Engineer: The target is the quinol monooxygenase YgiN from Prevotella: MVRVNSMFNVKDEADAQQVKQMARQLIEQSRLEEGNLSYDLFQGSTPTCLLFCETWLDNDAFKAHVASQHYTTIMPKIQKLIVGNKDLKIFEYE

The starting binder is this nanobody, numbered sequentially: EVQLLESGGGEVQPGGSLRLSCAASGFTVGYSVLSWYRQAPGKQREWVSVIGDSGVTRYAESVKGRFTISRDNAKNTLYLQMSSLRAEDTAVYYCAKIQFYGSFSRDPGTFYWGQGTLVTVKP

Modelled complex:
């Protein structure tokens, strides 16, 4: 299995809400992908800290997600709102 | 240098078939994540198919059962076999290599694109 955690900050609460709105379609479509086990957007300890948490059956499933229509059309729009660095952690496990 | 060169596009009647090729250089297709996209005039680029580095294939719902992605490691070439073509399949078709990095701060992968090949399905 593959776990993907992606933590990032946005400028303000308005941008955090905008990310949540854009992410609804991304989450919905990603959950329909073959090999997706979970896909969620969480709010961190501050109003402007957000975390994508994903679980995939294997690396092929995650790599196919990155190629997908919903990822390639929506994620770039979300990334425009990200300030500073994104903390991307990928874990492989049984 | 990563290079991708598409070929095999052309005009075809509805119900017809075409095979697109993507000649790769600067990397080995057998150990790569490779994908096909298409863009019709005035439309957003659309994902078509992907083949993973393990060989697992996936397809957009609109082409499932009609298109087949494959690769020939000896020729270092990616293919898209298209059959039962329809007017809505008319587009410029692009192959892409997705290079995955653990160190990217914004995106897990970088896309390398070919120049595209035109497929026209005539009435």
């Amino acid at each position: 299995m593959v776990r993907v955690n992606s933590m990032f900050n946005v400028k303000d609460e308005a941008d955090a809400q905008q990310v949540k709105q854009m992410a609804r379609q991304l989450i919905e479509q990603s959950r329909l992908e073959e090999g997706n086990l979970s896909y969620d957007l969480f709010q961190g300890s501050t109003p402007t800290c957000l975390l994508f948490c994903e679980t995939w059956l294997d690396n092929d499933a995650f790599k196919a997600h990155v190629a997908s229509q919903h990822y390639t059309t929506i994620m770039p729009k979300i990334q425009k709102l990200i300030v500073g660095n994104k903390d991307l952690k990928i874990f492989e496990y049984e | 240098e990563v290079q991708l060169l598409e070929s095999g596009g052309g005009e075809v009647q509805p119900g017809g078939s075409l095979r697109l090729s993507c000649a790769a250089s600067g990397f080995t297709v057998g150990y790569s994540v490779l994908s096909w996209y298409r863009q019709a005039p005035g439309k957003q680029r659309e994902w078509v198919s992907v083949i993973g580095d393990s060989g697992v294939t996936r397809y957009a719902e609109s082409v499932k059962g009609r298109f087949t992605i494959s690769r020939d490691n000896a020729k270092n070439t990616l293919y898209l076999q298209m059959s039962s073509l329809r007017a809505e399949d008319t587009a410029v078709y692009y192959c892409a290599k997705i290079q995955f990095y653990g160190s990217f701060s914004r995106d897990p992968g970088t896309f390398y694109w070919g120049q595209g090949t035109l497929v026209t399905v005539k009435p």

Analyst: All structures and binding effects here are predicted, not measured.

Engineer: What happens to predicted binding when the nanobody carries S35K?

Analyst: Ser35, in CDR1, only grazes the target's Ala67. Binding is predicted to deteriorate, so the starting design remains the parent sequence. The mutant has no reliable pose, perhaps because a long, charged lysine does not fit where serine sits.

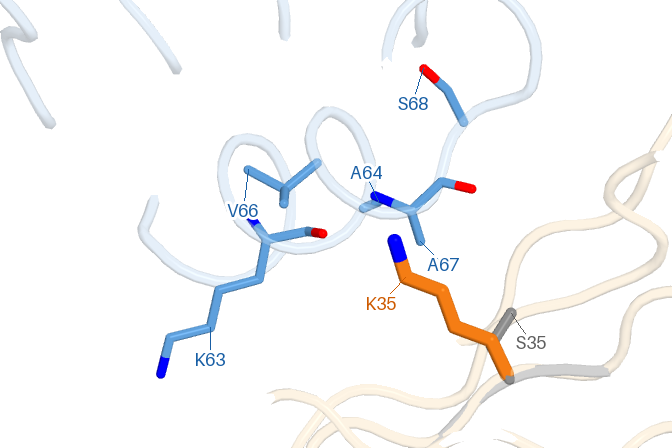
S35K is overlaid on the parent pose near target Val66 and Ala67, with the old side chain gray, the new one orange and target residues blue. Only one of the repeated predictions is pictured each time, with dashes for its possible hydrogen bonds; some don't hold up in repeat predictions, and the text doesn't count them.

Engineer: I'm deciding whether to order D107L. Is it predicted to bind better or worse than the parent sequence?

Analyst: Asp107, in CDR3, hydrogen-bonds to target Tyr71. Predicted binding is worse, and no dependable complex emerges. Leucine's side chain cannot form that bond, which may account for the drop.

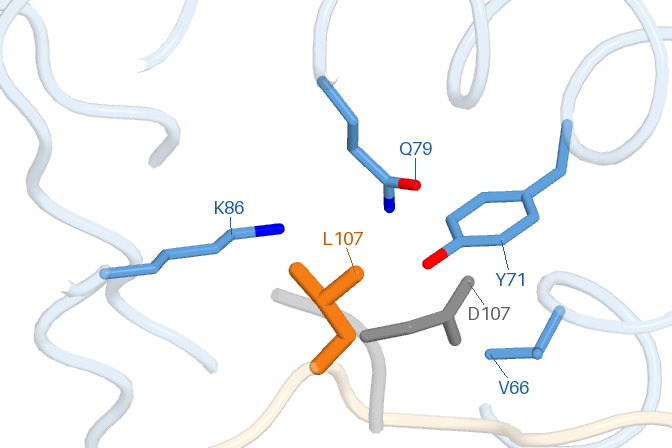
D107L is shown with target Val66, Tyr71, Gln79 and Lys86.

Engineer: Does S54H weaken or strengthen the computed grip on the target?

Analyst: Ser54, in CDR2, hydrogen-bonds to target Asp60. The mutation weakens the modelled grip and leaves the binder's placement uncertain. Histidine can form hydrogen bonds too, but its ring probably cannot match the geometry of a small hydroxyl.

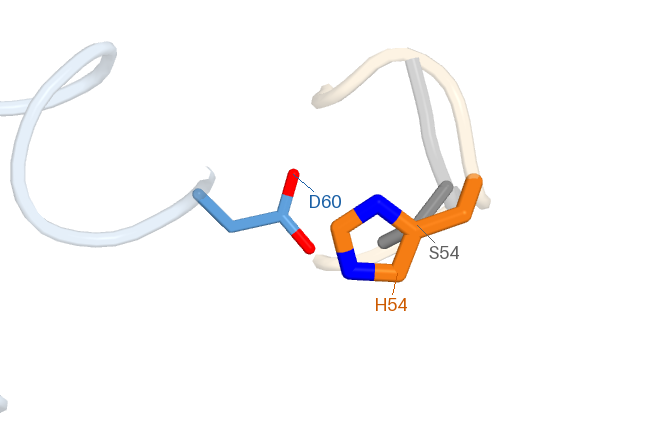
S54H is overlaid on the parent pose beside target Asp60.

Engineer: Is P108V predicted to let the binder engage more strongly?

Analyst: Pro108, in CDR3, nestles against target Phe62, Val66, Tyr71 and Leu88. The mutant is expected to engage less strongly, and its pose is unresolved. Valine is also hydrophobic, so shape or backbone preference may be the issue.

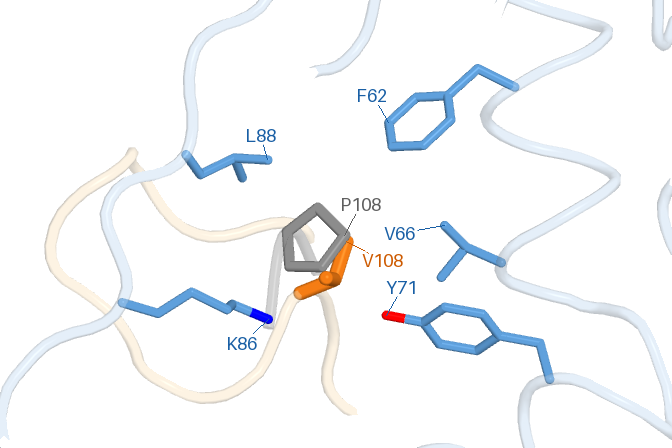
P108V is shown among target Phe62, Val66, Tyr71 and Leu88.

Engineer: What happens with P108A instead?

Analyst: It replaces the same proline on that hydrophobic patch. Predicted binding deteriorates, again without a trustworthy pose. In this parent sequence, alanine may give up packing or loop rigidity that nothing else makes up for.

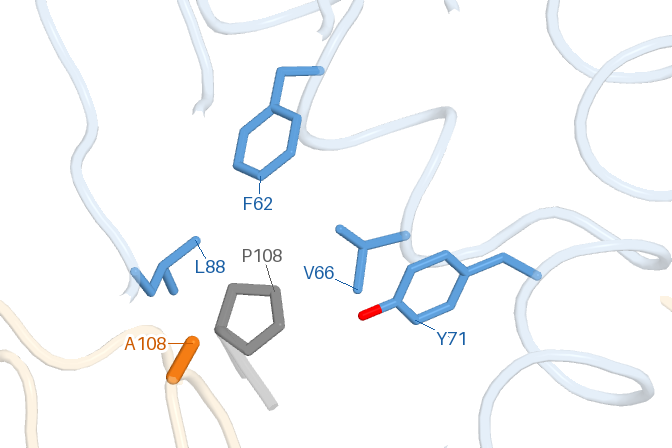
P108A is overlaid on the parent pose near target Phe62, Val66, Tyr71 and Leu88.

Engineer: Is a mutant with S54D, I98E and R106G expected to bind better or worse?

Analyst: Ser54 bonds to target Asp60. In CDR3, Ile98 rests on target Ala67, and the backbone of Arg106 hydrogen-bonds to target Gln79 and Lys86. Computed binding is worse, with no clear docking. Aspartate may repel Asp60, glutamate may bury a charge, and glycine may loosen the loop, but their effects cannot be separated.

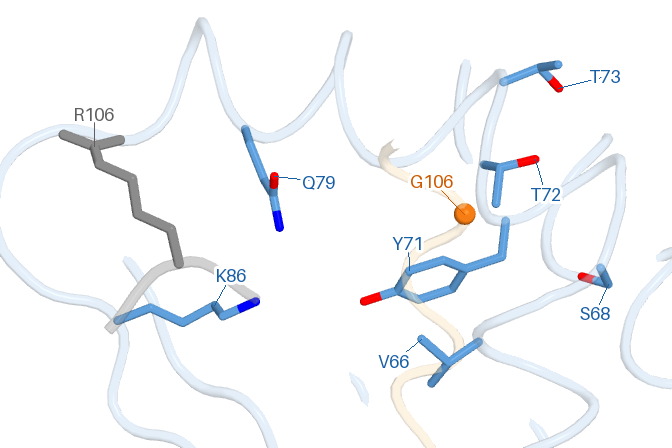
R106G is overlaid on the parent pose near target Tyr71, Gln79 and Lys86.

Engineer: Do V56R, G102D and F104G together weaken or strengthen the modelled grip?

Analyst: Val56, in CDR2, lies against target Asp60. In CDR3, Gly102 has no lasting contact and Phe104 just brushes target Leu88. The predicted grip strengthens greatly, and this mutant becomes the parent sequence.

Arg56 forms a salt bridge with target Glu34, Gly104 makes a backbone-to-backbone hydrogen bond with target Leu88, and Asp102 finds no steady partner. Binder Ser103 gains a bond to the backbone of target Ile90, and binder Asp107 trades target Tyr71 for a salt bridge with Lys86. Binder Ser105 and Arg106 lose backbone bonds to target Lys86 and Gln79, respectively. Glycine plausibly lets CDR3 lie along the target's strand while arginine complements an acidic patch, though no single mutation can take the credit.

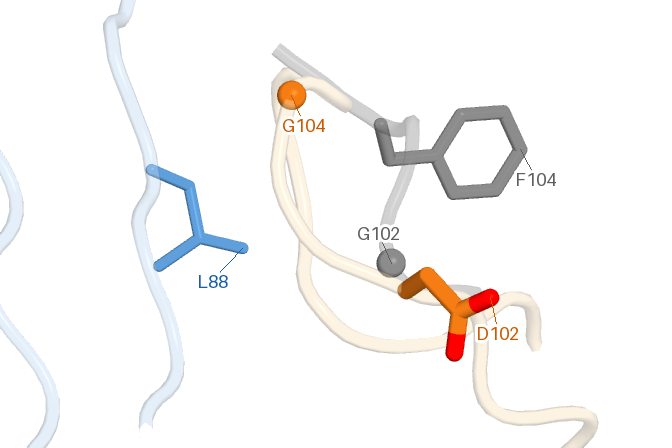
F104G and G102D are shown near target Leu88, with the earlier binder overlaid on the mutant's pose.

Engineer: Is S105A expected to make it engage more strongly?

Analyst: Ser105, in CDR3, lightly touches target Lys86 and Leu88. Predicted engagement is about as strong, so the parent sequence keeps serine. Alanine makes the same faint contacts, suggesting that the hydroxyl adds little.

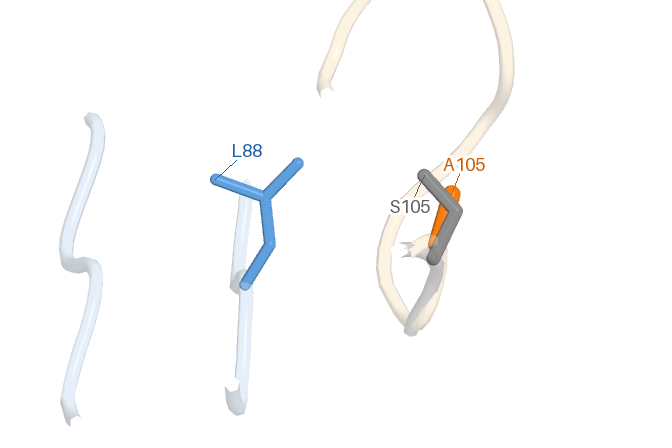
S105A is shown beside target Leu88.

Engineer: What happens to computed binding with G109A?

Analyst: Gly109, in CDR3, has no consistent contact with the target. Binding is predicted to improve, and G109A joins the parent sequence. The new methyl group grazes target Val66, while binder Pro108 stops packing against that residue. So small a contact hardly explains the gain; alanine may also steady the loop.

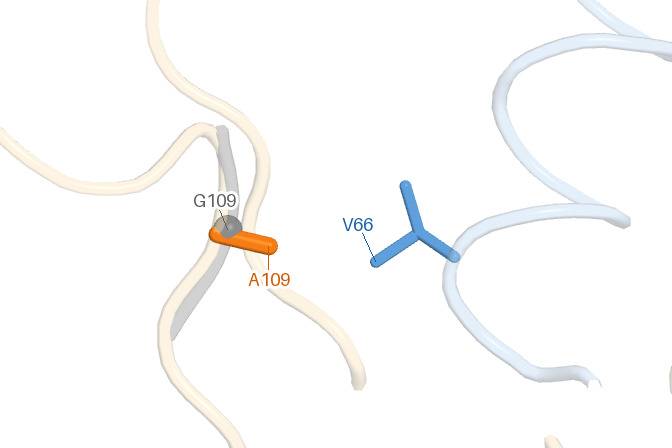
G109A is shown beside target Val66.

Engineer: I might order V33Y, R58K and A109L together. Is predicted binding better or worse?

Analyst: Val33, in CDR1, leans on target Lys63. Arg58, in CDR2, hydrogen-bonds to the backbone of target Glu34 and lies against Glu34 and Ala64. Ala109 skims target Val66. Binding is expected to be far worse, with no credible pose. Tyrosine and leucine may crowd the helix, and lysine keeps arginine's charge without its flat, hydrogen-bonding guanidinium group. Any of these could be responsible.

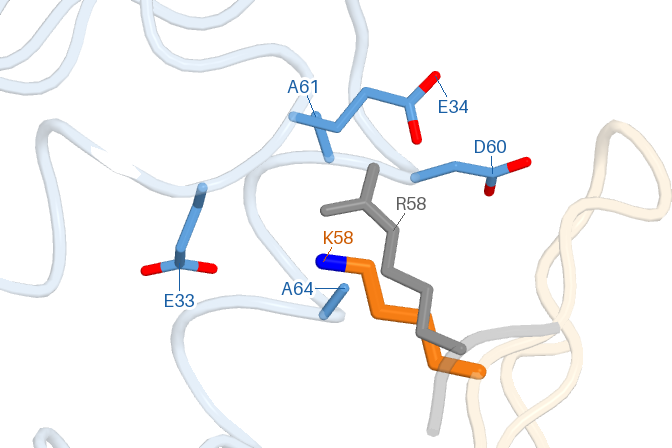
R58K is shown with target Glu33, Glu34, Ala61 and Ala64.

Engineer: Do S35R, F100Y and S103L tighten or loosen the predicted grip?

Analyst: Ser35 barely reaches target Ala67. In CDR3, Phe100 sits on target Phe62, Lys63 and Val66, while Ser103 touches target Lys89 and bonds to the backbone of Ile90. The computed grip is much looser, and the pose is uncertain. Arginine may be too large, as suspected for lysine at 35. Tyrosine may also bury a hydroxyl, while leucine removes one that can bond to the strand.

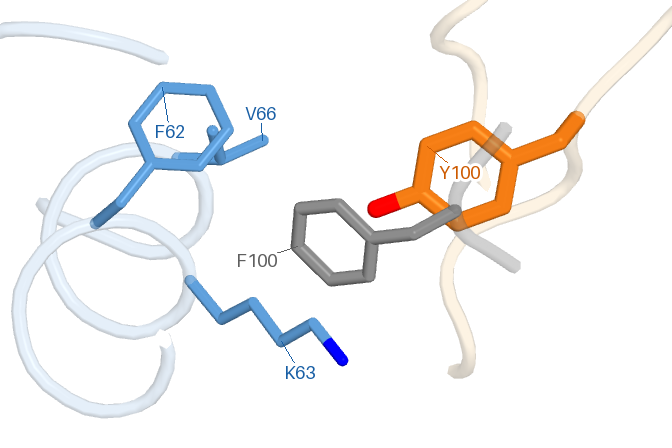
F100Y is overlaid on the parent pose against target Phe62, Lys63 and Val66.

Engineer: Will D53G give stronger modelled engagement?

Analyst: Asp53, in CDR2, forms a salt bridge with target Lys63 but sits near the like charge of target Asp60. The mutant is predicted to engage far less strongly. Glycine makes no stable contact, and the bridge from binder Arg56 to target Glu34 disappears too. The attraction to Lys63 apparently outweighs the repulsion, and may help hold CDR2 in place.

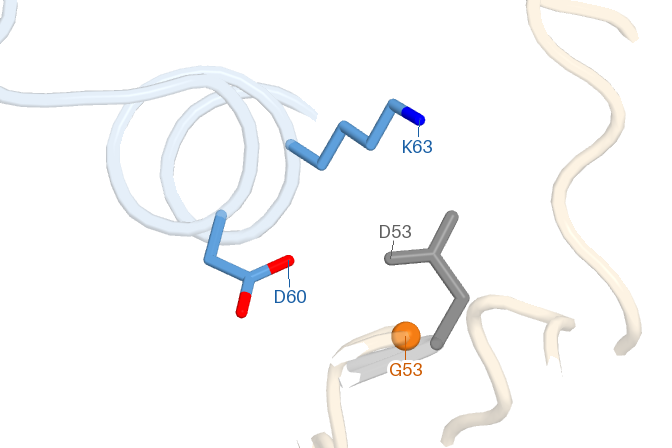
D53G is shown with target Asp60 and Lys63.

Engineer: What happens when the binder carries S35M, V50T and S54E?

Analyst: Ser35 brushes target Ala67, Val50 in CDR2 covers target Ala64 and Ala67, and Ser54 bonds to target Asp60. Modelled binding deteriorates sharply, leaving no reliable complex to inspect. Possible causes are methionine's bulk, threonine's hydroxyl facing nonpolar alanines, and glutamate's charge beside Asp60.

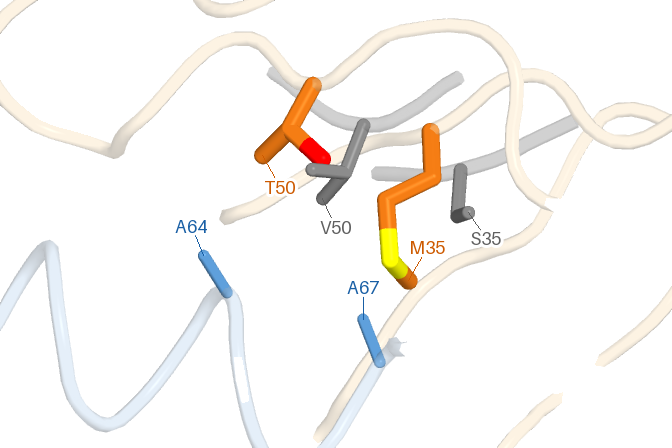
V50T and S35M are shown with target Ala64 and Ala67.

Engineer: Is a mutant with Y101W and F111W expected to be better or worse than the parent sequence?

Analyst: Both are in CDR3, where Tyr101 has a glancing contact with target Ile90 and Phe111 rests against target Val66 and Thr72. Predicted binding is far worse, with no convincing pose. Tryptophan is still aromatic, but its larger ring system may not fit at one or both sites.

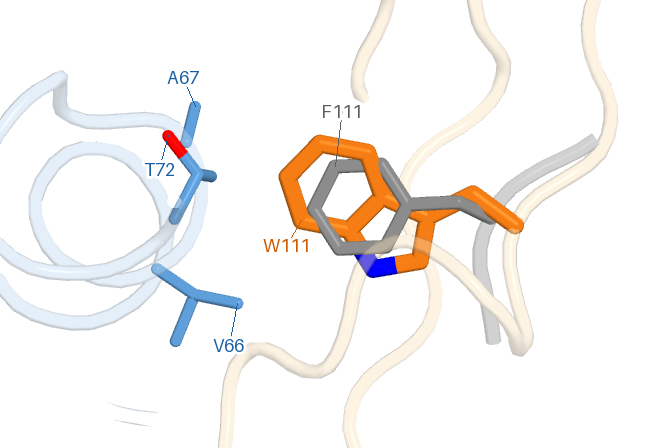
F111W is overlaid on the parent pose near target Val66, Ala67 and Thr72.

Engineer: Does V33Q weaken or strengthen the computed hold?

Analyst: Val33 packs against target Lys63. The mutation greatly weakens the predicted hold. Glutamine keeps that contact and adds a hydrogen bond to the Lys63 backbone, but binder Gln44 and Arg58 lose their packing against target Thr73 and Glu34, respectively. Accommodating the longer side chain may shift the binder, costing more than the new bond returns.

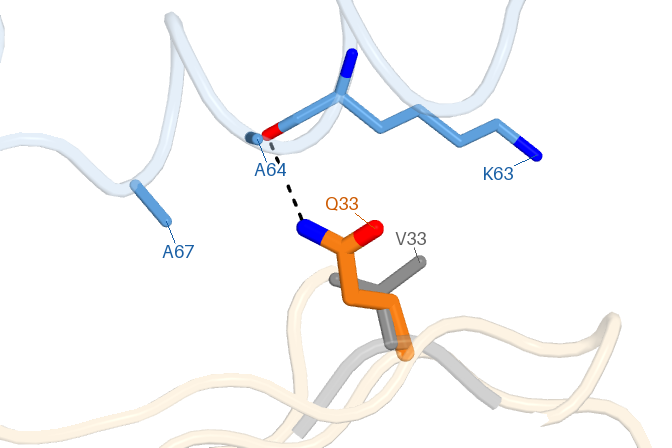
V33Q is shown with target Lys63, Ala64 and Ala67.

Engineer: Is G52L with P108A expected to let the binder engage more strongly?

Analyst: Gly52, in CDR2, has no steady contact, and Pro108 now rests on target Phe62 and Leu88. Predicted engagement is stronger, so both mutations enter the parent sequence. Leu52 packs against target Asp60 and Lys63, while binder Val33 loses its packing on Lys63. Ala108 retains target Phe62, and binder Arg106 gains a backbone-to-backbone bond with target Lys86.

Since P108A alone is unfavorable in the starting design, leucine filling unused space is a tempting explanation. However, CDR3 has changed in the meantime, and alanine may suit the altered loop.

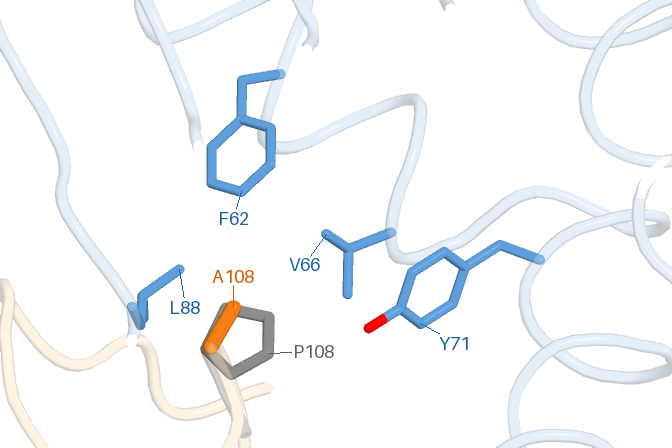
P108A is shown among target Phe62, Val66, Tyr71 and Leu88.

Engineer: What happens to predicted binding with R56H?

Analyst: In this parent sequence, Arg56 no longer bridges to target Glu34 and only skims target Asp58 and Asp60. Binding is expected to stay level, so arginine is kept. Histidine hydrogen-bonds to Asp60, but that may merely replace bonds to water.

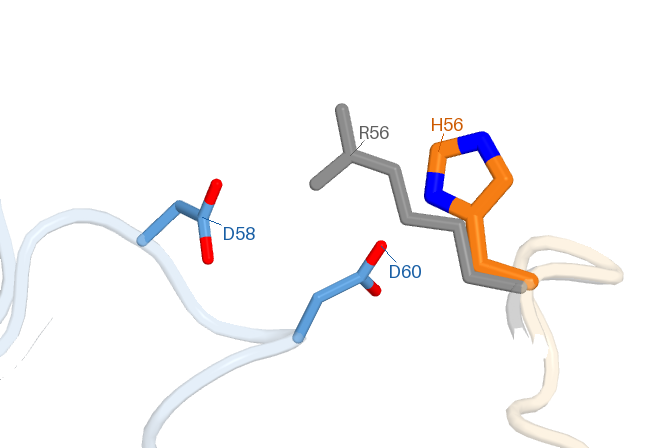
R56H is shown with target Asp58 and Asp60.

Engineer: I'm considering F100Q, D102Y and R106W together. Is predicted binding better or worse?

Analyst: Phe100 covers target Phe62, Lys63 and Val66, Asp102 grazes target Leu88 and Ile90, and Arg106 pairs its backbone with that of target Lys86. Computed binding is worse, so the parent sequence stands.

Gln100 touches target Lys63 and Val66 and bonds to the Lys63 backbone, but loses Phe62. Tyr102 packs against target Ile90, and Trp106 only brushes target Lys86 and Leu88. Binder Val33 regains target Lys63, while binder Ser103 loses its bond to Ile90. The added contacts probably fail to repay the lost aromatic packing and strand bonds.

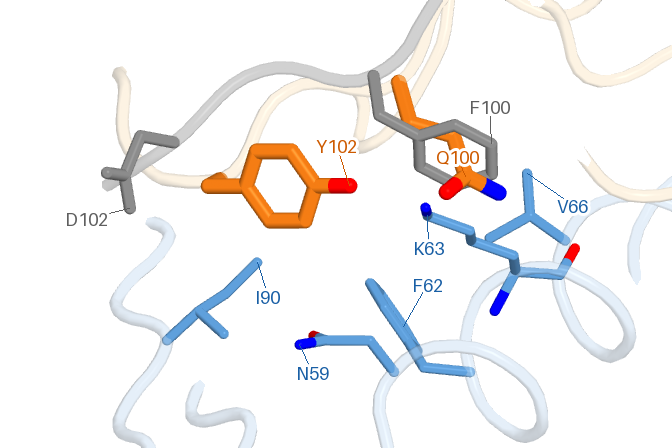
F100Q and D102Y are shown with target Phe62, Lys63, Val66 and Ile90.

Engineer: Which design ranks highest overall?

Analyst: The one carrying G52L, V56R, G102D, F104G, P108A and G109A. It has a confidently modelled interface and is predicted to bind far better than the start: EVQLLESGGGEVQPGGSLRLSCAASGFTVGYSVLSWYRQAPGKQREWVSVILDSGRTRYAESVKGRFTISRDNAKNTLYLQMSSLRAEDTAVYYCAKIQFYDSGSRDAATFYWGQGTLVTVKP

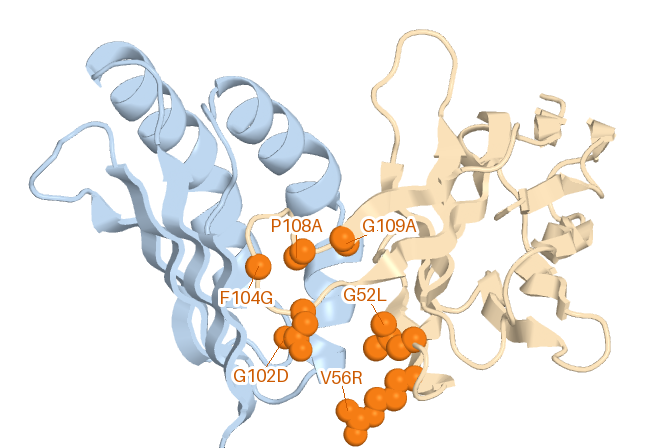
The whole complex shows the target in pale blue and the binder in pale orange, with side chains that differ from the start as orange spheres.

Engineer: What does this target want from a binder?

Analyst: The predictions favor closely fitted nonpolar side chains over the target's helical face around Phe62, Lys63, Val66 and Ala67, supplied by binder Val50, Leu52, Ile98, Phe100, Ala108 and Phe111. Framework Tyr37, Gln44, Arg45 and Trp47 contact the target between Ala67 and Thr73, though no mutant tests them.

In CDR2, the predictions favor an acid at 53 for target Lys63 and a small hydroxyl at 54 for target Asp60, with Arg58 reaching the backbone of target Glu34. Position 56 accepts arginine or histidine.

In CDR3, they favor a loop that hydrogen-bonds along the target's backbone, pairing binder Ser103, Gly104 and Arg106 with target Ile90, Leu88 and Lys86. Binder Asp107 adds polar contacts to target Gln79 and Lys86, and alanine is preferred to glycine at 109.

They argue against long side chains at binder positions 33 and 35, and against removing the acids at 53 and 107. Acids at 54 and larger rings at 100, 101 or 111 also look risky, although that evidence comes only from combined mutations.